Nanobody variants against a bacterial Immunity protein 45 domain-containing protein

Target, the Immunity protein 45 domain-containing protein: MKKLLDYHGDLKRGMVLRLPGAYPHEEYVDLMLVELPGGDRRFGLLVATGHKAGLVLVKLPQEAELAGASGISREWVVDNWNRWIYETCRAEEVYLIENYSVPQPVKAT

Starting nanobody: QLQLVESGGGLVQAGGSMRLSCAASRNTNTYEVGWHRQAPGKQRELVAKIHLDDTDYADSVKGRFTISRDNTKNTVYLQMNSLKVEDTAVYYCAALVILTDTTYWGQGTQVTVSS

The two are predicted to dock like this:
């Protein structure tokens, strides 16, 4: 898990942004970069964990999109974090998970 | 801290139209923004809300009121048409921080519909 500011590649579908949560809710909130069907905006941030899991938080604007719909500009996300995505933390508090861990089945004990 | 300032209220005759504005101190893309109203002696009720492209309305205003957002002005509007005396209330703008359930409220604007 790497800080978003230390990641220098493009943001791809399935990558997860981890940010601090707020009391009384979860300590961390995970936002997954997802492709959106139809419409003029191809990418959004889905809440992947916590009490709001399953909601699309935001549809990212076309100016954030990379050519050929290959992903999202990391620089755009950093530059627009507070204005466009989330006001209650700074981009320097955000971590990137490039490959979200697959939970293992719970073994009987 | 998000600040919300309502404007556009006043006196209007029944059957008339009015547009309320809610100016936000910042972009509201990750908020659910709504209009609520409170008539004297009644509980505050949700009138309309917007998040992303999704809008929702109270049954009593459906077809007459339209909520919209202008992100270049950080402003949410409530267009109120075919106004009725029962629409008389203080109208409040509210913004819900989706991730935390924190709600910010404006101070309200009076709408009075005369017969």
């Amino acid at each position: 898990m790497k800080k978003l500011l230390d990641y220098h590649g493009d943001l791809k579908r399935g990558m997860v942004l981890r940010l601090p949560g707020a009391y009384p809710h979860e300590e961390y909130v995970d936002l997954m970069l997802v492709e959106l069907p139809g419409g003029d905006r191809r990418f959004g941030l889905l809440v992947a964990t916590g009490h709001k899991a399953g909601l699309v938080l935001v549809k990212l604007p076309q100016e954030a999109e990379l050519a050929g719909a290959s992903g999202i500009s990391r620089e755009w996300v950093v530059d627009n974090w507070n204005r466009w995505i989330y006001e209650t933390c700074r981009a320097e508090e955000v971590y990137l998970i490039e490959n979200y861990s697959v939970p293992q089945p719970v073994k009987a004990t | 801290q998000l600040q919300l300032v309502e404007s556009g209220g006043g006196l209007v005759q029944a059957g008339g139209s009015m547009r309320l504005s809610c100016a936000a101190s910042r972009n509201t893309n990750t908020y659910e923004v709504g209009w609520h109203r409170q008539a004297p002696g009644k509980q505050r009720e949700l009138v309309a809300k917007i998040h992303l492209d999704d809008t929702d309305y109270a049954d009593s205003v459906k077809g007459r009121f339209t909520i919209s957002r202008d992100n270049t002005k950080n402003t949410v509007y409530l267009q109120m048409n075919s106004l009725k005396v029962e629409d008389t209330a203080v109208y409040y703008c509210a913004a819900l921080v989706i991730l935390t359930d924190t709600t910010y409220w404006g101070q309200g604007t009076q709408v009075t519909v005369s017969s």

The site combines a hydrophobic patch, including target Val29, Val47 and Leu55 through Val58, with charged groups such as target Arg41, Lys52, Lys59 and Glu87. All structures and binding outcomes here are computed predictions, not measurements. Each variant is made from, and compared with, the incumbent, the best design so far. Numbering is sequential along each chain, and residues belong to the binder unless marked as the target's.

Would asparagine in place of Tyr31 strengthen predicted binding? No, it stays about the same. This CDR1 position loses its hydrogen bond and packing with target Glu87, which suggests that those contacts are dispensable here.

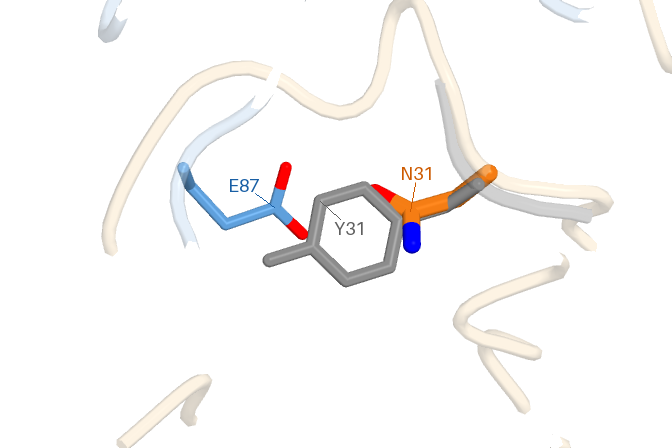
Asparagine (orange) in place of Tyr31 (gray), with target Glu87 (blue). In every panel, a dashed line is a polar contact in that particular model; some don't hold up in repeat predictions, and the text doesn't count them.

Would skipping serine in place of Thr30, with glycine in place of Asp101, mean missing a better binder? No, predicted binding is similar. Serine keeps the hydrogen bond to target Ile85's backbone but loses threonine's packing. In CDR3, glycine gives up a hydrogen bond to target His51 and a salt bridge to target Lys52.

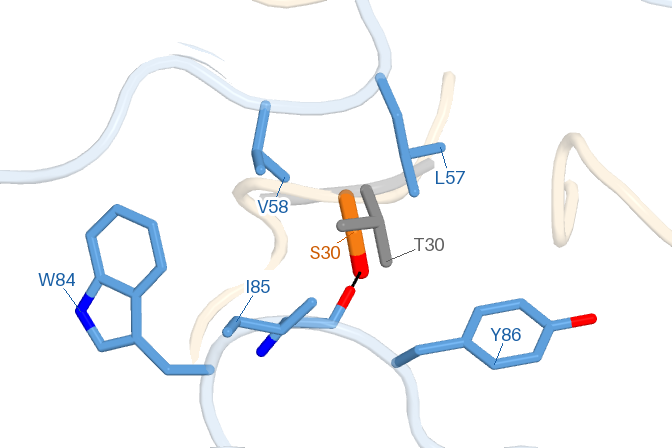
Serine in place of Thr30, with target Leu57, Val58 and Ile85.

Does tyrosine in place of Asn29, with arginine in place of Tyr31, gain or lose affinity? It loses predicted affinity. Tyrosine adds contacts with target Arg41 and Val58, and arginine forms a salt bridge with target Glu87, but Arg26 loses its own. The arginines may compete, though neither change is tested alone.

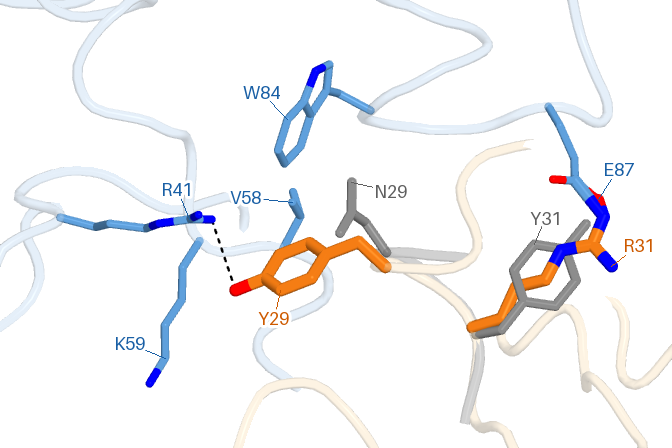
Tyrosine and arginine in place of Asn29 and Tyr31, with target Arg41, Trp84 and Glu87.

How does glutamate in place of Asp101 affect binding? Negligibly, by prediction. The longer acid keeps the salt bridge to target Lys52 and moves its hydrogen bond from target His51 to target His25, apparently an even trade.

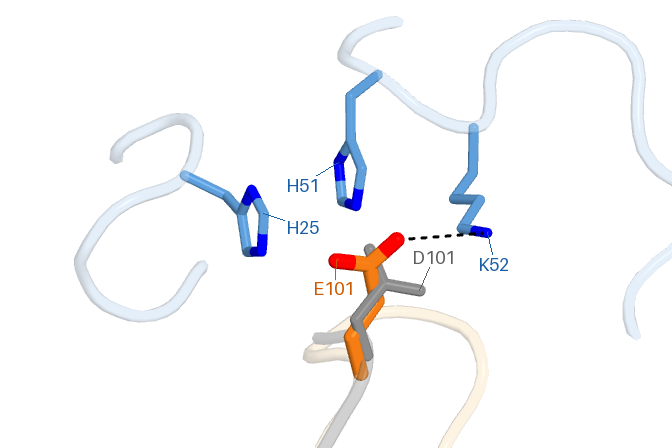
Glutamate in place of Asp101, with target His25, His51 and Lys52.

Is serine in place of Asn27, with threonine in place of Asp101, a gain, a loss or neutral? Neutral, as modelled. In CDR1, serine only grazes target Arg83, where asparagine rested. Threonine loses the salt bridge to target Lys52, again suggesting that this design can manage without it.

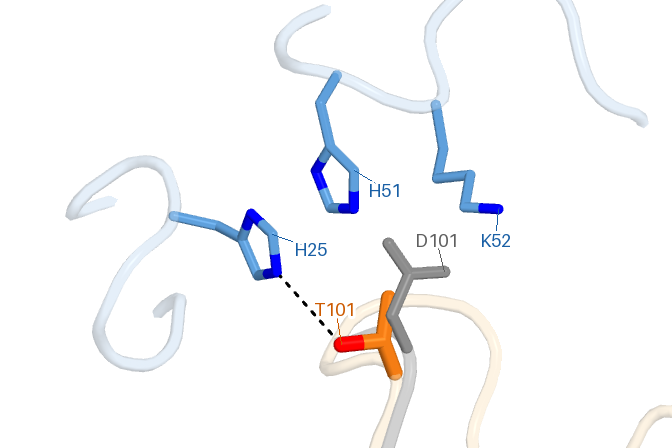
Threonine in place of Asp101, with target His25, His51 and Lys52.

With histidine in place of Asn29 and phenylalanine in place of Tyr31, would binding strengthen? No, it is predicted to stay about level. Histidine still lies against target Trp84 and adds a hydrogen bond to its backbone, while phenylalanine, lacking tyrosine's hydroxyl, loses hold of target Glu87.

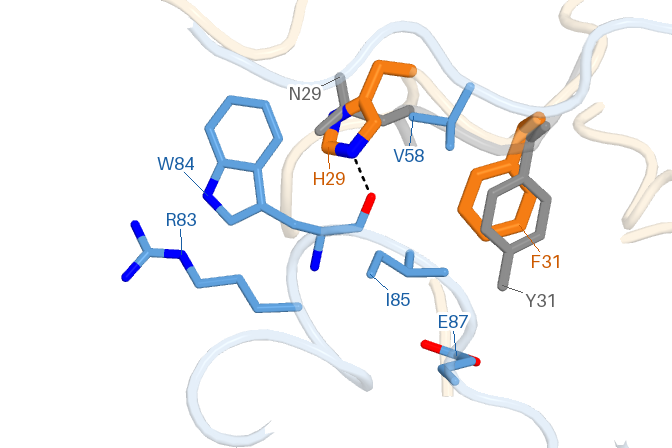
Histidine and phenylalanine in place of Asn29 and Tyr31, with target Trp84 and Glu87.

Would passing over glycine in place of Leu52, with aspartate in place of Ile98, forfeit an improvement? No, predicted binding falls sharply. In the incumbent, CDR2's Leu52 rests on target Val56, Val58 and Lys59, and CDR3's Ile98 on target Leu55 and Leu57. The variant cannot be placed reliably, so lost hydrophobic packing is only a plausible explanation.

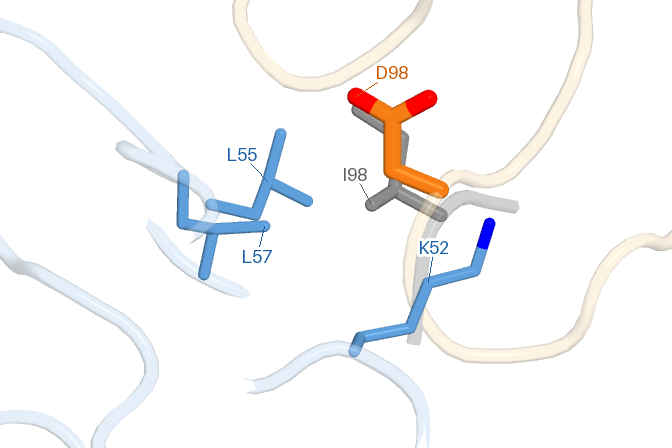
Aspartate in place of Ile98, with target Lys52, Leu55 and Leu57.

Does histidine in place of Asp101 raise or lower affinity? It lowers predicted affinity. The salt bridge to target Lys52 gives way to a hydrogen bond and packing. Since the glycine and threonine variants tolerate losing the charge, histidine's bulky ring may be the difficulty.

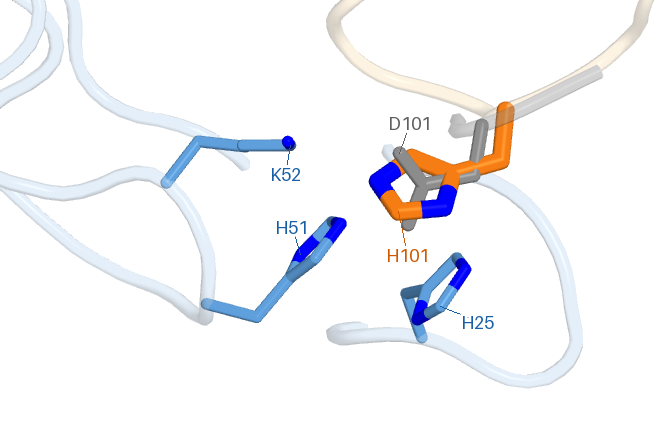
Histidine in place of Asp101, with target His25, His51 and Lys52.

What is the impact of aspartate in place of Thr100? Positive for predicted binding, and this variant becomes the incumbent. Threonine touched target Ala22 and bonded through its backbone to target His25. Aspartate hydrogen-bonds to target Tyr86 and Thr88, whose hydroxyls plausibly suit a carboxylate. Nearby in CDR3, Val97 and Tyr104 gain packing.

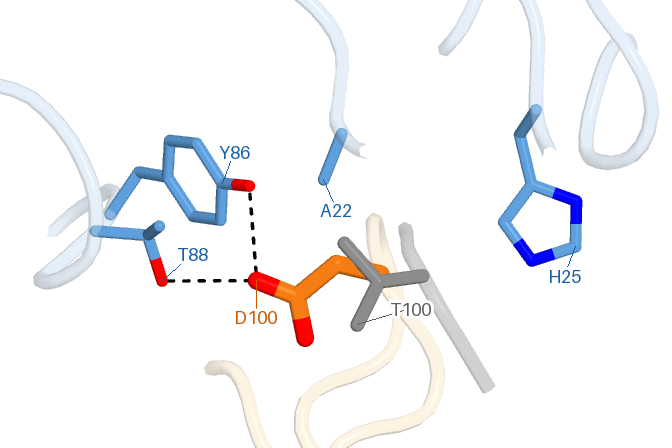
Aspartate in place of Thr100, with target Ala22, His25, Tyr86 and Thr88.

Does leucine in place of Asp100 count as gain, loss or neutral? A predicted loss. Leucine leans on target Thr88 but cannot make aspartate's hydrogen bonds to target Tyr86 and Thr88, supporting the idea that they matter.

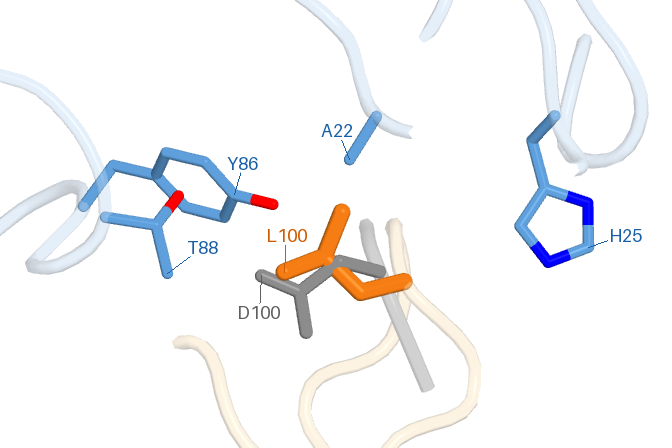
Leucine in place of Asp100, with target Tyr86 and Thr88.

Would isoleucine in place of Leu99, with asparagine in place of Asp101, tighten binding? No, it is predicted to weaken greatly. Isoleucine, branched nearer the backbone, stays on the hydrophobic patch but trades target Val47 for target Val29. Asparagine loses the salt bridge to target Lys52, and the intervening Asp100 loses its bond to target Thr88. Either change could be unsettling the loop.

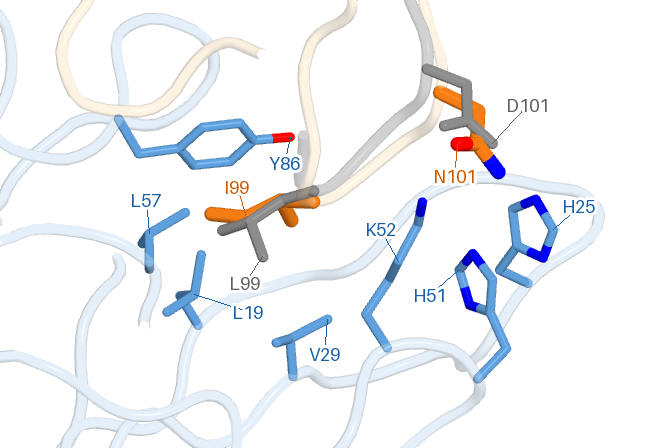
Isoleucine and asparagine in place of Leu99 and Asp101, with target Val29, Lys52 and Tyr86.

Would omitting serine in place of Arg26, with valine in place of Ile98, mean overlooking a better binder? No, computed binding is much the same. CDR1 loses its salt bridge to target Glu87. Valine keeps the backbone hydrogen bond to target Lys52 and sits against target Leu55 and Leu57, so a smaller hydrophobic residue seems adequate.

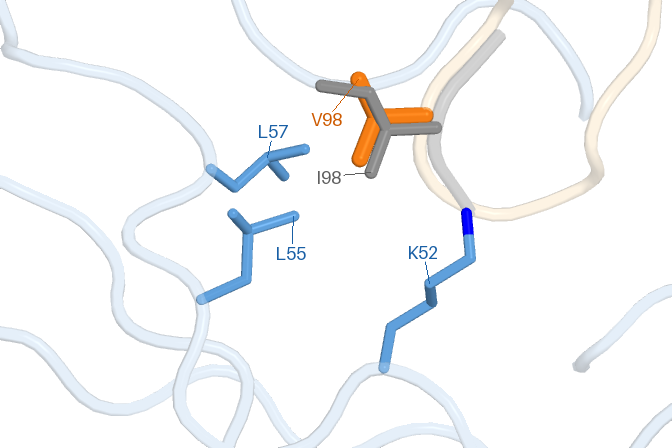
Valine in place of Ile98, with target Lys52, Leu55 and Leu57.

Is affinity gained or lost with glutamate in place of Asn29 and serine in place of Thr30? Predicted affinity rises, and both changes join the incumbent. Glutamate stays against target Trp84 and adds a salt bridge to target Arg41. Serine retains threonine's packing and adds hydrogen bonds to the backbone of target Trp84 and Ile85. Either or both may account for the gain.

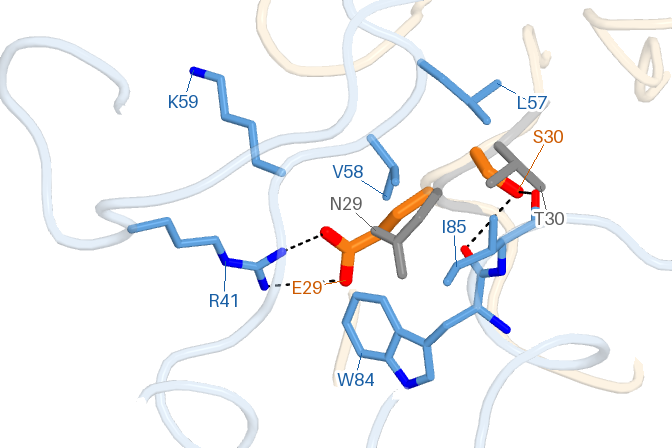
Glutamate and serine in place of Asn29 and Thr30, with target Arg41, Trp84 and Ile85.

How does binding respond to histidine in place of Glu29 and tyrosine in place of His51? Very negatively, by prediction. The salt bridge to target Arg41 disappears. In CDR2, the larger tyrosine loses histidine's packing on target Leu55 and Leu57, and its hydrogen bond shifts from the backbone of target Leu57 to that of target Val56. Both changes may contribute.

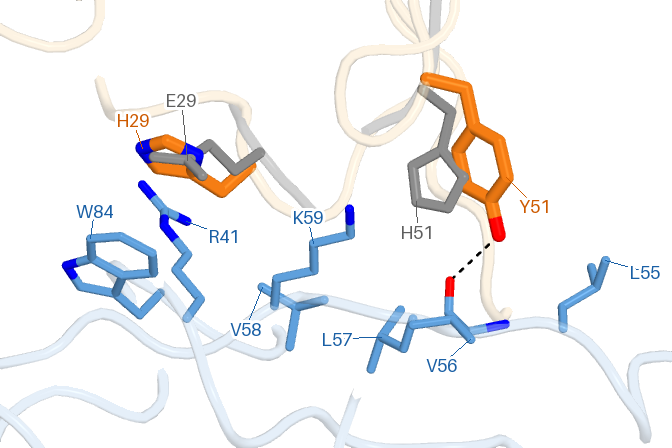
Histidine and tyrosine in place of Glu29 and His51, with target Arg41, Val56 and Leu57.

Is tyrosine in place of Asp53, with asparagine in place of Asp101, a gain, a loss or neutral? A loss, as modelled. The salt bridges to target Lys59 and Lys52 both go. Tyrosine finds no lasting partner, while asparagine hydrogen-bonds to target His25 and Lys52. Weaker charge pairing is a likely cause, but the changes cannot be separated.

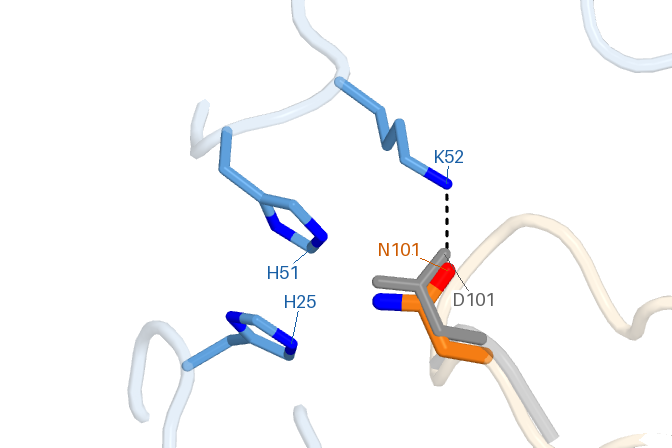
Asparagine in place of Asp101, with target His25, His51 and Lys52.

If the binder carried phenylalanine in place of Leu52, would binding get stronger? No, it is predicted to become far weaker. The ring touches target Val56, Val58 and Lys59, as leucine does, but binder His51 loses its packing on target Leu55 and its bond to target Leu57's backbone. Ser30 also loses its bond to target Trp84. The extra bulk probably displaces these residues.

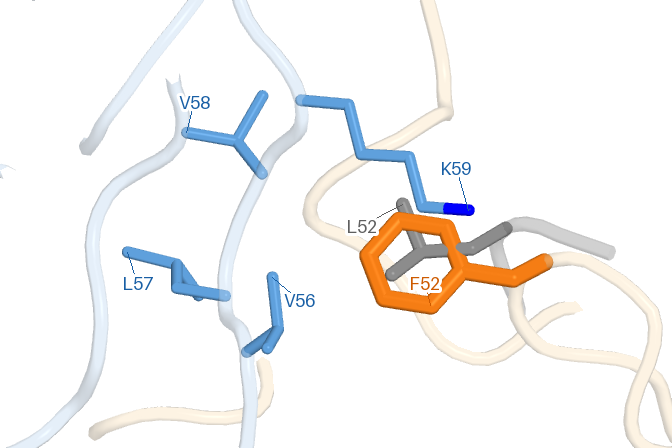
Phenylalanine in place of Leu52, with target Val56, Val58 and Lys59.

Would skipping asparagine in place of Asp54, with arginine in place of Thr102, mean missing a better binder? Yes, predicted binding improves, and this variant becomes the incumbent. Where threonine had no stable contact, the long arginine reaches from CDR3 to form a salt bridge with target Glu87 and a hydrogen bond with target Thr88. Position 54 in CDR2 has no lasting contact either way, though it could contribute indirectly.

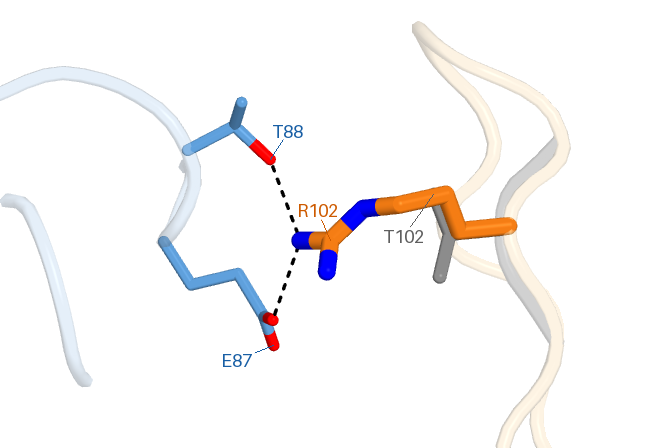
Arginine in place of Thr102, with target Glu87 and Thr88.

Does phenylalanine in place of Leu52, with aspartate in place of Leu99, gain or lose affinity? Predicted affinity drops steeply, and no dependable structure emerges. Leu99 nestles among target Val29, Leu31, Val47, Leu57 and Tyr86, where burying a charge should be costly. However, phenylalanine is very damaging alone, so aspartate's share is unknown.

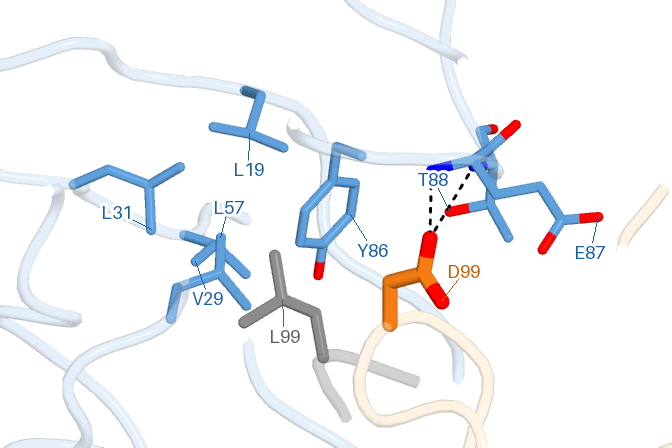
Aspartate in place of Leu99, with target Val29, Leu31, Leu57 and Tyr86.

What is the effect of phenylalanine in place of Tyr31 with serine in place of Asp100? Negative for predicted binding. Phenylalanine loses the hydrogen bond to target Glu87, serine loses those to target Tyr86 and Thr88, and Arg102 loses its salt bridge and hydrogen bond. This polar network seems interdependent, though neither change is isolated.

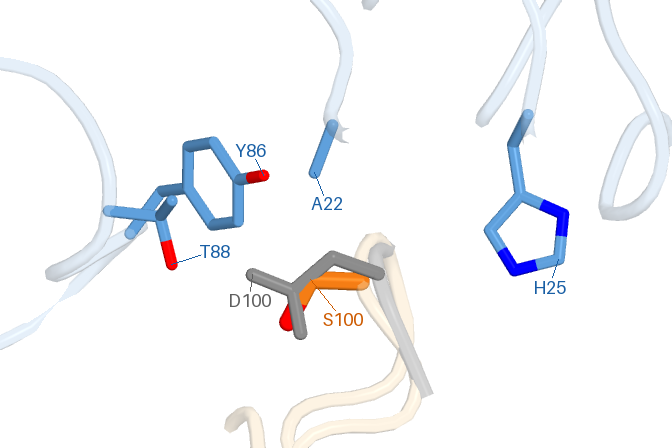
Serine in place of Asp100, with target Ala22, His25, Tyr86 and Thr88.

The best design overall carries Glu29, Ser30, Asn54, Asp100 and Arg102, and is predicted to bind far better than the start: QLQLVESGGGLVQAGGSMRLSCAASRNTESYEVGWHRQAPGKQRELVAKIHLDNTDYADSVKGRFTISRDNTKNTVYLQMNSLKVEDTAVYYCAALVILDDRTYWGQGTQVTVSS

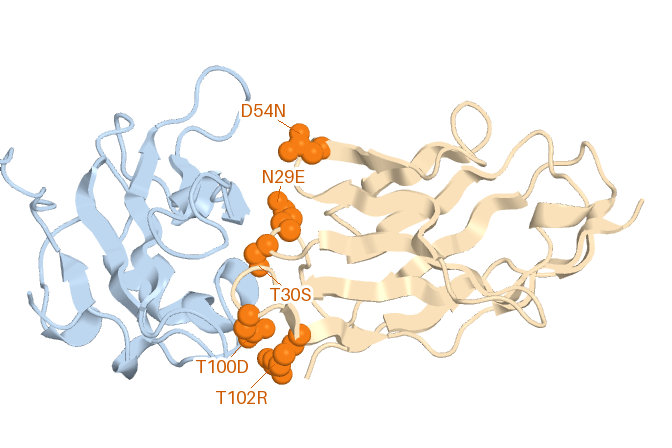
The final complex, with the target pale blue, the binder pale orange and side chains that differ from the start as orange spheres.

Against this target, the predictions favor a closely fitted hydrophobic center: leucine at 99, isoleucine or valine at 98, and leucine at 52 beside binder His51. Around it they favor complementary polar groups, most clearly Asp100 facing target Tyr86 and Thr88. Paired changes also support Glu29 with Ser30 near target Arg41 and Trp84, Arg102 facing target Glu87 (introduced with Asn54), and retaining Asp53 opposite target Lys59.

Positions 26, 27, 31 and 101 tolerate some substitutions, although an acid remains a sound choice at 101. The predictions argue against phenylalanine at 52, histidine at 101 and removing the carboxylate at 100. On the less certain evidence of paired changes, they also disfavor tyrosine at 51, glycine at 52, isoleucine at 99, and an acid at 98 or 99.